Q: The target is a transposase from a Saprospirales bacterium, with this sequence: MKFTITTFIALMLLLTSCNNSQKVQKTEFDILFAEVMKIHDDVMPETNNLYKLKKIAQENIAVLPDTSSMIKELMDIQLFSDKADDAMMDWMANFKIPESDHKSKITYLQNEKIAITDVRGLMLSTIYKGKSLIRKSDKYIKKNKLRDERKTNFVPAF

The starting nanobody, numbered sequentially like the target, is: QVQLVESGGGSVQAGGSLRLSCAASGTYSSILYLGWFRQAPGKEREGVAALITITGSTYYADSVKGRFTVSLDNAKNTVYLQMNSLKPEDTALYYCAAGAWWVRNPLNPNSYSYWGQGTQVTVSA

Co-folded model of the target and the binder:
Amino acid sequence: MKFTITTFIALMLLLTSCNNSQKVQKTEFDILFAEVMKIHDDVMPETNNLYKLKKIAQENIAVLPDTSSMIKELMDIQLFSDKADDAMMDWMANFKIPESDHKSKITYLQNEKIAITDVRGLMLSTIYKGKSLIRKSDKYIKKNKLRDERKTNFVPAF
Amino acid sequence: QVQLVESGGGSVQAGGSLRLSCAASGTYSSILYLGWFRQAPGKEREGVAALITITGSTYYADSVKGRFTVSLDNAKNTVYLQMNSLKPEDTALYYCAAGAWWVRNPLNPNSYSYWGQGTQVTVSA
């Protein structure tokens, strides 16, 4: 009777220990690093949309009347697309976890999470505003017949 | 070339409020950041508040968080600094600044290319 109770308690302790040792325990560092990298990885594919914005903006500028206020707006989107791409490149080039104590590494990652979130915001806001402006300028160009219709083998509009 | 003109400085008793304005003109459409900086006598210029123009994201020095608010009126190309619960330690020459490029620390003055002439804020005890 007594060994049965003792054996069961020891087995429960072994099972608990096995479960804890089999479980990957994430440190505060690992959690923050993963959060930072998730923001980067989720938004990185949007660089293709920045390239498309610049290209389509240039095409639309080329056919708009010189007096159109949309020319400046389209040029601004091209400029902000370059700034957004440069921001991501700069962030990646200078992302380096310091050789320091745990607290300093955590502070670094907290600051880098803010920084990469700002880069994401710049990229996504540029893309959102750029798509809206391209749709507006495409509608105007089509309504006023300022260019031949875009061909199916041409880079698609958004 | 961007021109920045600050206004709204003055003298106020501790606990009071002031609102600074900075009118931006010129080729400002390339501007990514608008920021407020201050310099007290015998001290280095320090970042107070900053804003990313296209996102509206804001940044504050720890010493002013909860007391100061930066905002942008795009229609007027004017950035504001609302300063509440002012302290004698807030006494400084306040500058508006503009930057064209993304920076890791928006409160770093070395990252800003265009500067106003400054407006004095004096907070008496």
């Amino acid at each position: 009777m007594k060994f049965t109770i003792t054996t069961f308690i020891a087995l429960m302790l072994l099972l608990t220990s096995c479960n804890n040792s089999q479980k990957v325990q994430k440190t505060e560092f690992d959690i923050l690093f993963a959060e930072v990298m998730k923001i980067h990885d989720d938004v990185m594919p949007e660089t293709n949309n920045l390239y498309k914005l610049k290209k389509i903006a240039q095409e639309n500028i080329a056919v708009l009347p010189d007096t159109s206020s949309m020319i400046k707006e389209l040029m601004d989107i091209q400029l902000f697309s370059d700034k957004a791409d440069d921001a991501m490149m700069d962030w990646m080039a200078n992302f380096k976890i310091p050789e320091s104590d745990h607290k300093s590494k955590i502070t670094y990652l907290q600051n880098e999470k803010i920084a990469i979130t700002d880069v994401r915001g710049l990229m996504l806001s540029t893309i959102y505003k750029g798509k809206s402006l391209i749709r507006k300028s495409d509608k105007y160009i089509k309504k006023n017949k300022l260019r031949d219709e875009r061909k199916t083998n041409f880079v698609p509009a958004f | 070339q961007v021109q920045l003109v600050e206004s709204g400085g003055g003298s106020v008793q501790a606990g009071g409020s002031l609102r600074l304005s900075c009118a931006a003109s010129g080729t400002y459409s390339s501007i990514l950041y608008l920021g407020w900086f201050r310099q007290a006598p015998g001290k280095e210029r320090e970042g107070v508040a900053a804003l990313i123009t296209i996102t509206g994201s804001t940044y504050y020095a720890d010493s002013v968080k909860g007391r100061f608010t930066v905002s942008l009126d795009n229609a007027k190309n004017t950035v504001y600094l609302q300063m509440n619960s002012l302290k004698p330690e807030d006494t400084a020459l306040y500058y508006c600044a503009a930057g064209a490029w993304w920076v890791r620390n928006p409160l770093n003055p070395n990252s800003y290319s265009y500067w106003g002439q400054g407006t004095q804020v004096t907070v008496s005890a």

A: All structures and binding effects here come from computation, not measurement.

Q: What happens with Ser30→Glu + Thr55→Ser in the binder?

A: Predicted stability stays about the same, so the starting design remains the running best. In CDR1, Ser30 only grazes target Leu79 and Lys83, while Glu30 rests against Leu79 and makes a backbone hydrogen bond to Lys83. In CDR2, the smaller Ser55 loosens the contact with target Gly121, and binder Ile52 and Ile54 lose their packing against target Asp118 and Ser125, respectively. Gains and losses may cancel.

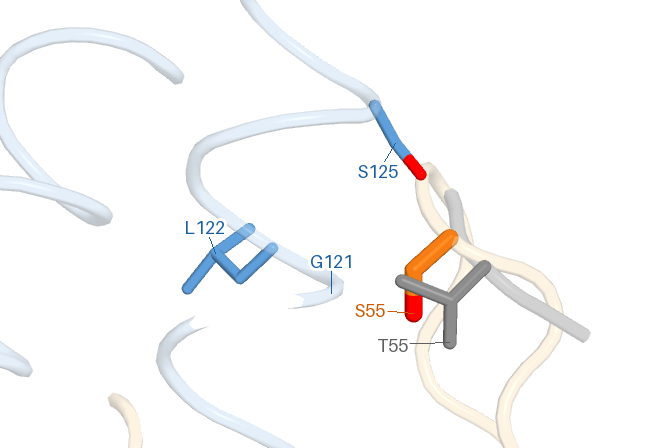
Thr55→Ser beside target Gly121, Leu122 and Ser125, with the old side chain gray, the new one orange and target residues blue. These views use one predicted model apiece and draw its polar contacts as dashes; the text goes by what most predictions agree on, which may be fewer bonds.

Q: And Ile54→Tyr + Arg104→Pro?

A: This pair is predicted to destabilize the complex greatly. Ile54 normally lies against target Phe80, Ser125, Thr126 and Lys129. Arg104, in CDR3, forms a salt bridge with target Glu112, hydrogen-bonds to the Trp91 backbone and leans on Trp91 and Asn94. Proline cannot supply those polar bonds, but the mutant has no reliable pose to show which swap matters more.

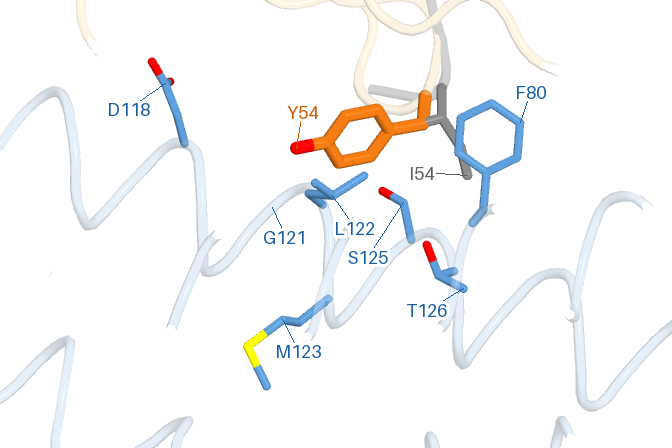
Ile54→Tyr overlaid on the earlier pose, near target Phe80, Leu122, Ser125 and Thr126.

Q: What about Ser30→Ala + Thr55→Ile + Ala100→Asn + Arg104→Ile?

A: Strong destabilization is predicted, and the binder sits differently. Ala30 and Ile104 find no steady partner, and Ile55 meets target Leu124. In CDR3, position 100 gives up its backbone hydrogen bond to target Lys83 and merely brushes Lys129. Losing both CDR3 attachments may be what lets the binder move.

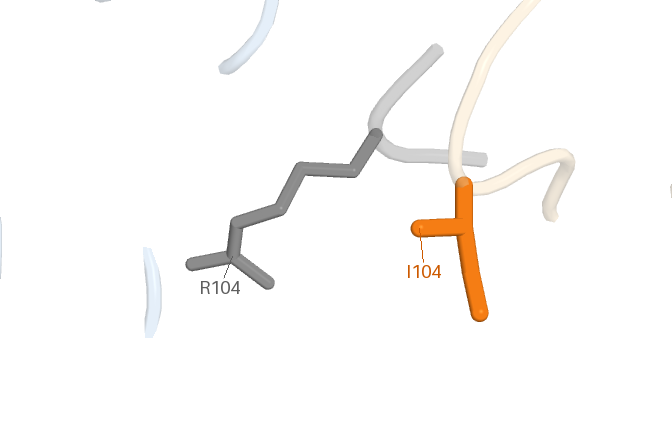
Arg104→Ile with the old binder overlaid on the mutant's pose.

Q: How does Ser30→Thr + Ser57→Phe + Ala100→Leu + Arg104→Gly fare?

A: It is predicted to destabilize the complex severely. Glycine has no side chain to replace arginine's bridge to target Glu112, a plausible cost, though without a dependable pose the new contacts are unknown.

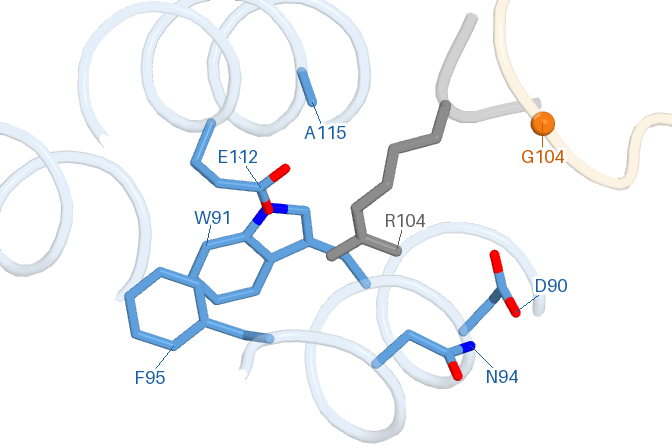
Arg104→Gly overlaid on the earlier pose, near target Trp91, Asn94 and Glu112.

Q: What does Ser30→Glu + Asn108→Asp do?

A: Modelled stability is essentially unchanged, and neither swap is kept. Glu30 only skims target Lys83 here, and CDR3 position 108 has no lasting target contact as either residue, so the added negative charges have little to engage.

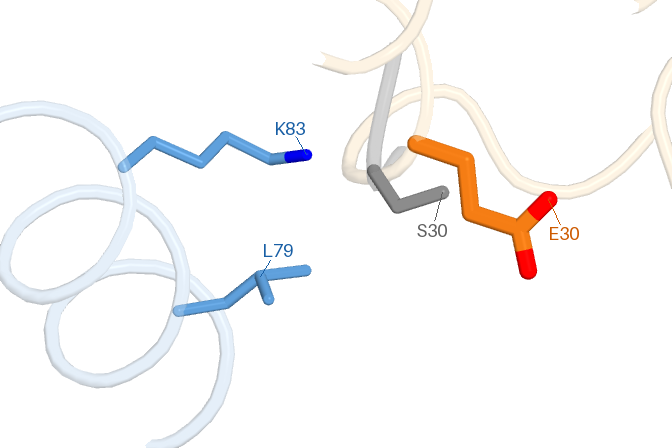
Ser30→Glu beside target Leu79 and Lys83.

Q: And Thr55→Tyr + Trp102→Asn?

A: The prediction is a much less stable complex, with no trustworthy pose. Trp102 in CDR3 spreads its rings across target Ala87, Asp90, Trp91, Ala115 and Val119. Small, polar asparagine probably cannot cover that largely hydrophobic patch, and Tyr55 may also crowd the target helix at Gly121.

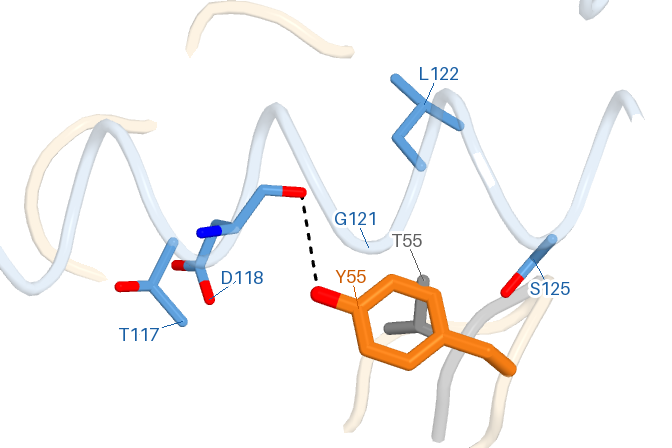
Thr55→Tyr near target Asp118, Gly121, Leu122 and Ser125.

Q: What comes of Ser30→Glu + Gly99→Arg?

A: This mutant is predicted to stabilize the complex and becomes the running best, carrying both swaps forward. Glu30 replaces serine's faint contacts with packing against target Leu79 and a backbone hydrogen bond to Lys83. Yet both earlier Glu30 mutants are neutral, and CDR3 position 99 has no steady target contact before or after, so the contacts do not fully explain the gain.

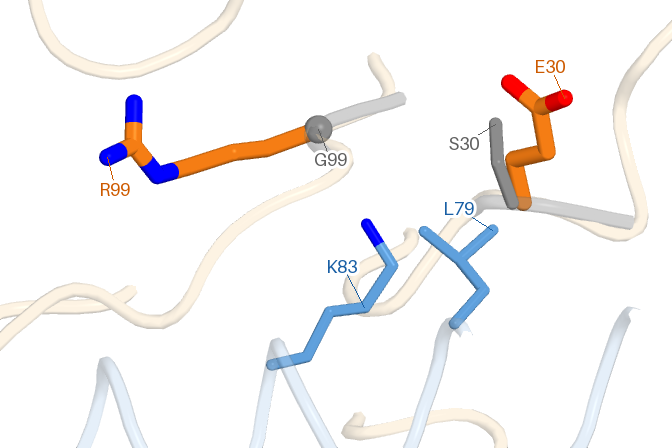
Ser30→Glu + Gly99→Arg, shown with target Leu79 and Lys83.

Q: From there, what about Glu30→Asp + Leu32→Trp + Ala100→Val + Arg104→Ser?

A: A large destabilization is predicted, and the pose is uncertain. Leu32 in CDR1 makes a hydrophobic contact with target Leu122, where tryptophan may be too bulky. Ser104 also lacks the reach and charge that let arginine pair with target Glu112.

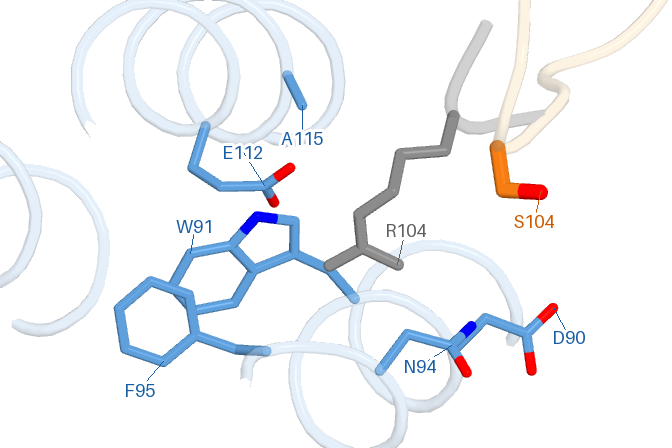
Arg104→Ser near target Trp91, Asn94 and Glu112.

Q: And Glu30→Asp + Leu32→Ile + Ile54→Phe + Ser57→Gly?

A: Together they are predicted to destabilize the complex. Ile32 adds contact with target Lys83, and Phe54 adds target Leu122. However, the shorter Asp30 loses the packing against target Leu79 and the backbone bond to Lys83, while Gly57 in CDR2 drops a light touch on target Asp118. The extra packing apparently fails to compensate.

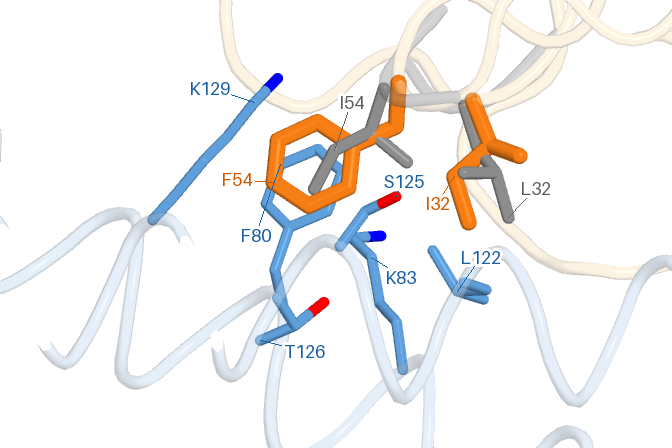
Ile54→Phe + Leu32→Ile among target Phe80, Lys83, Leu122 and Ser125.

Q: How about Ile31→Leu + Ile52→Pro + Thr55→Arg + Arg104→Lys?

A: The complex is predicted to be far less stable, and no pose is convincing. Lysine keeps the positive charge but lacks arginine's flat, multiply hydrogen-bonding tip, which may matter beside target Trp91 and Glu112. Proline could also distort CDR2 where Ile52 meets target Asp118.

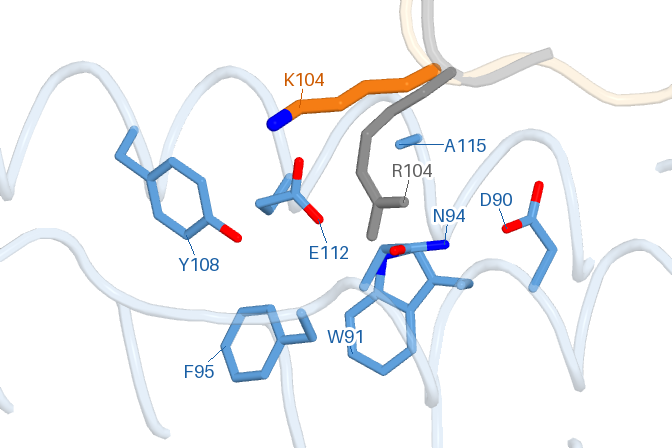
Arg104→Lys overlaid on the earlier pose, near target Trp91, Asn94 and Glu112.

Q: What happens with Ile52→Asn + Thr55→Ser + Ala100→Leu + Ser111→Thr?

A: These are predicted to stabilize the complex, and all four join the running best. Where Ile52 only presses against target Asp118, Asn52 also hydrogen-bonds to it. Ser55 and the binder's unchanged Tyr33 gain bonds to that aspartate too, and Ser55 still sits against target Gly121. Binder Ile54 trades packing against target Ser125, Thr126 and Lys129 for Leu122 and a backbone bond to Ser125.

Leu100 keeps the backbone bond to target Lys83, and CDR3 position 111 still has no steady contact. Surrounding a carboxylate with hydrogen-bond donors is the likeliest benefit, though no single swap can be credited.

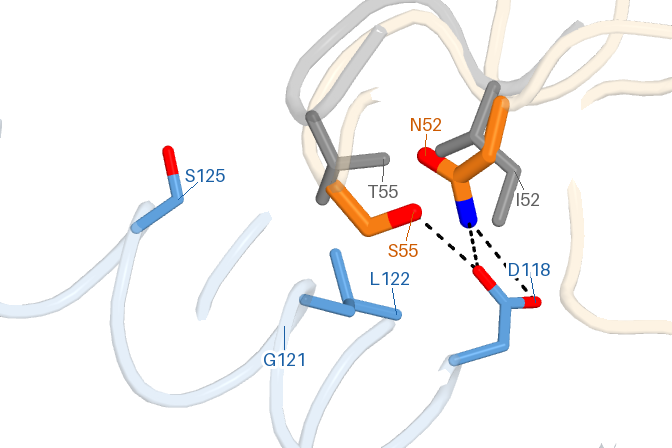
Thr55→Ser + Ile52→Asn beside target Asp118, Gly121, Leu122 and Ser125.

Q: And Tyr59→Trp + Arg104→Glu?

A: They are predicted to destabilize the complex sharply, leaving the pose unresolved. Glu104 would put a negative charge near target Glu112, arginine's former partner. Trp59 removes the CDR2 hydroxyl that bonds to target Asp118, so either swap could hurt.

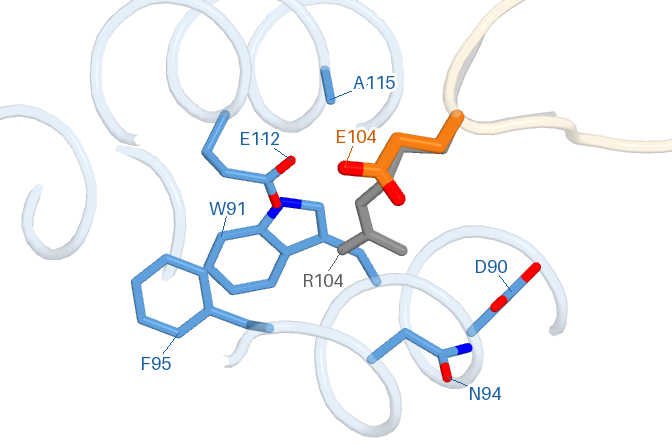
Arg104→Glu overlaid on the earlier pose, near target Asp90, Trp91 and Glu112.

Q: What about Ser29→Asn + Leu32→Gln + Tyr59→Phe + Leu100→Ile?

A: Predicted stability falls a long way. Ser29 in CDR1 hydrogen-bonds to target Lys72 in the running best, and Asn29 does not. Polar Gln32 scarcely reaches target Leu122, while Phe59 keeps target Ile114 but has no hydroxyl for Asp118. Binder positions 30 and 100 both lose their backbone bonds to target Lys83, and Glu30 ends up near the like-charged target Asp76. The damage seems spread across all three loops.

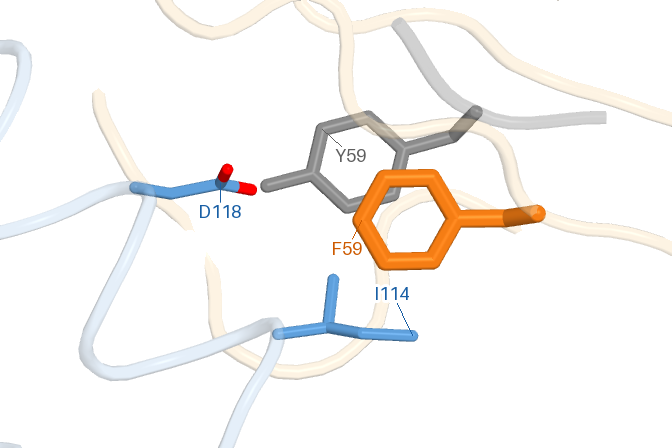
Tyr59→Phe beside target Ile114 and Asp118.

Q: How does Ser57→Ile + Arg104→Trp turn out?

A: It is expected to destabilize the complex heavily, with no credible pose. Ser57 hydrogen-bonds to target Asp118 in the running best, which an isoleucine side chain cannot do. Trp104 offers a broad, flat surface but no charge for target Glu112, so both swaps probably sacrifice polar contacts.

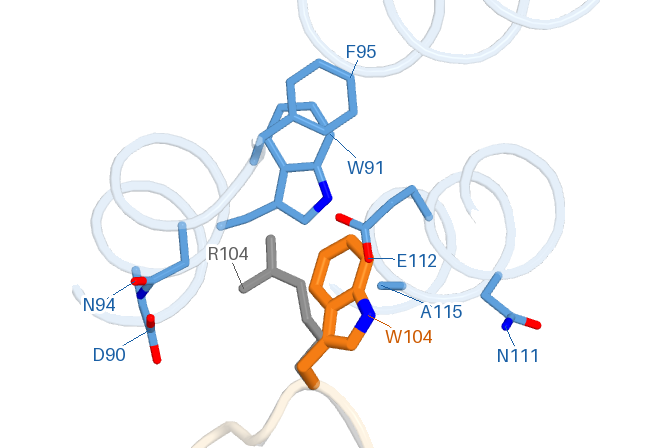
Arg104→Trp overlaid on the earlier pose, near target Trp91, Phe95 and Glu112.

Q: And Asn52→Val + Ser55→Gln + Tyr59→Ile + Arg104→Lys?

A: Major destabilization is predicted, again without a reliable pose. Val52 and Ile59 remove two donors to target Asp118, and Gln55 lengthens a third. That could be damaging enough by itself, so the cost of lysine at binder position 104 remains unclear.

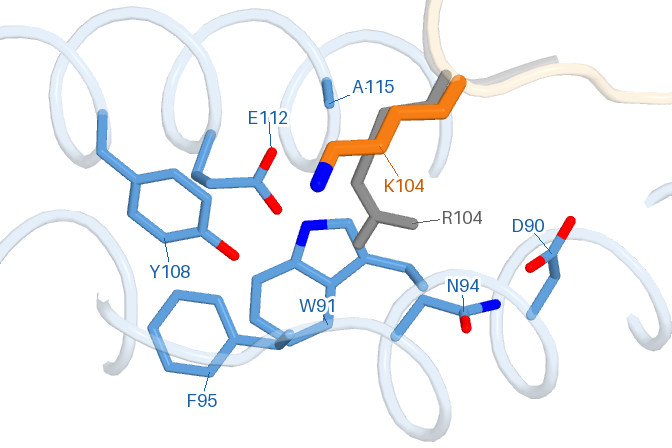
Arg104→Lys overlaid on the earlier pose, near target Trp91, Tyr108 and Glu112.

Q: What does Ser29→Ala + Tyr33→Phe + Ser55→Met + Ser57→Gly do?

A: This mutant is predicted to destabilize the complex greatly. Every swap removes a hydroxyl: position 29 loses its bond to target Lys72, and positions 33, 55 and 57 lose theirs to target Asp118. Met55 still touches target Gly121, but binder Ile54 loses its backbone bond to target Ser125. With CDR3 unedited, this suggests that the polar network matters in its own right.

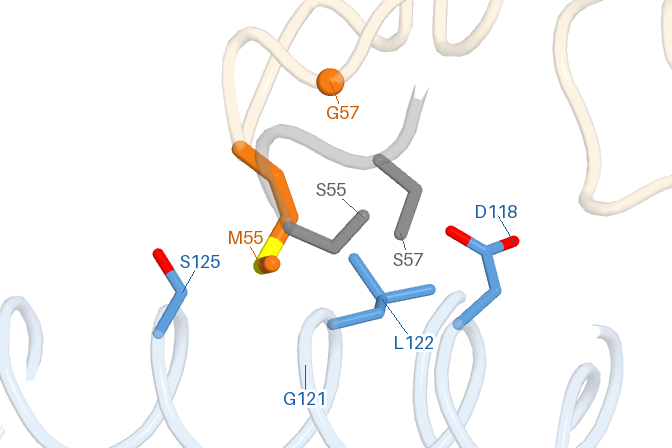
Ser55→Met + Ser57→Gly near target Asp118, Gly121, Leu122 and Ser125.

Q: How about Ser29→Met + Tyr33→Asp?

A: The pair is predicted to destabilize the complex, and the pose shifts. Asp33 brings a negative charge close to target Asp118 in place of a hydrogen bond, which probably repels it. Met29 leaves target Lys72 for Ile77, Phe80 and Lys129, and binder Tyr28 also engages Lys129. Meanwhile, binder Glu30 loses target Leu79 and Lys83, and binder Ile54 loses target Phe80.

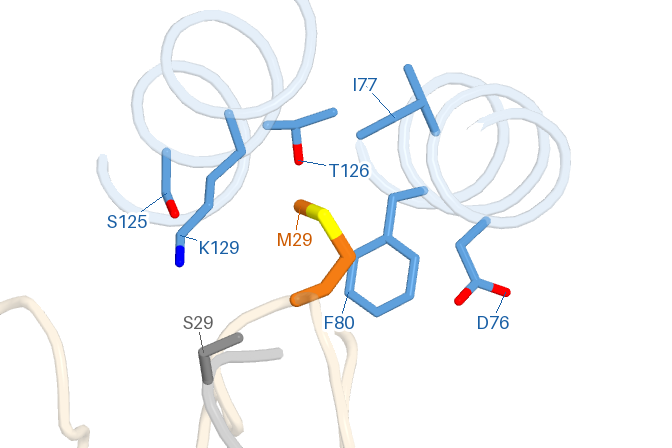
Ser29→Met with the old binder overlaid on the mutant's pose, near target Ile77, Phe80 and Lys129.

Q: And Ser29→Lys + Leu32→Ile + Trp101→Arg + Trp102→Tyr?

A: A much less stable complex is predicted. In CDR3, Arg101 gains a salt bridge to target Asp86 in exchange for tryptophan's packing against Lys83 and Asp86. The smaller Tyr102 loses target Trp91 and Ala115, along with the hydrogen bond that Trp102 makes to Asp118 in the running best. Lys29 loses the bond to target Lys72, Ile32 moves from target Leu122 to Phe80 and Lys83, and binder Arg104 packs less against target Glu112. One new salt bridge apparently cannot repay all that.

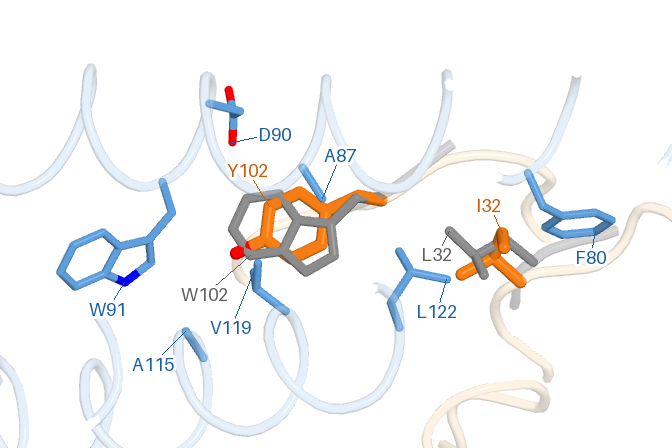
Trp102→Tyr + Leu32→Ile among target Phe80, Ala87, Trp91, Val119 and Leu122.

Q: Which design comes out best overall?

A: It carries Ser30→Glu + Ile52→Asn + Thr55→Ser + Gly99→Arg + Ala100→Leu + Ser111→Thr. Together these are predicted to stabilize the complex greatly relative to the start, and the interface is modelled with confidence.

Its sequence is: QVQLVESGGGSVQAGGSLRLSCAASGTYSEILYLGWFRQAPGKEREGVAALNTISGSTYYADSVKGRFTVSLDNAKNTVYLQMNSLKPEDTALYYCAARLWWVRNPLNPNTYSYWGQGTQVTVSA

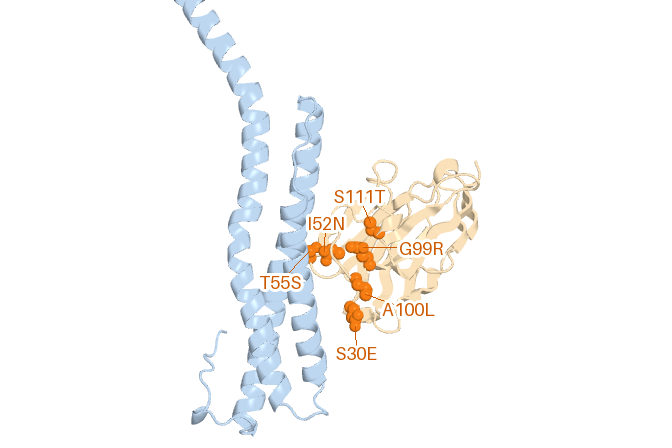
The whole final complex, with the target pale blue, the binder pale orange and side chains that differ from the start as orange spheres.

Q: What does this target want from a binder?

A: The predictions favor hydrogen-bond donors around target Asp118: small polar side chains at binder positions 52, 55 and 57, and tyrosines at 33 and 59. In CDR3, they favor the broad rings of Trp102 over the target patch around Trp91 and Val119, Trp101 against target Lys83 and Asp86, and Arg104 bridging to target Glu112. Every mutant lacking that arginine is predicted to be far less stable, although each carries other swaps too.

They also favor aliphatic Leu32 and Ile54 on the hydrophobic target surface formed by Leu122 and Phe80, a hydroxyl at binder position 29 for target Lys72, and backbone bonds from binder positions 30 and 100 to target Lys83. They argue against stripping donors from around target Asp118, placing negative charge beside Asp118 or Glu112, and shrinking binder Trp102.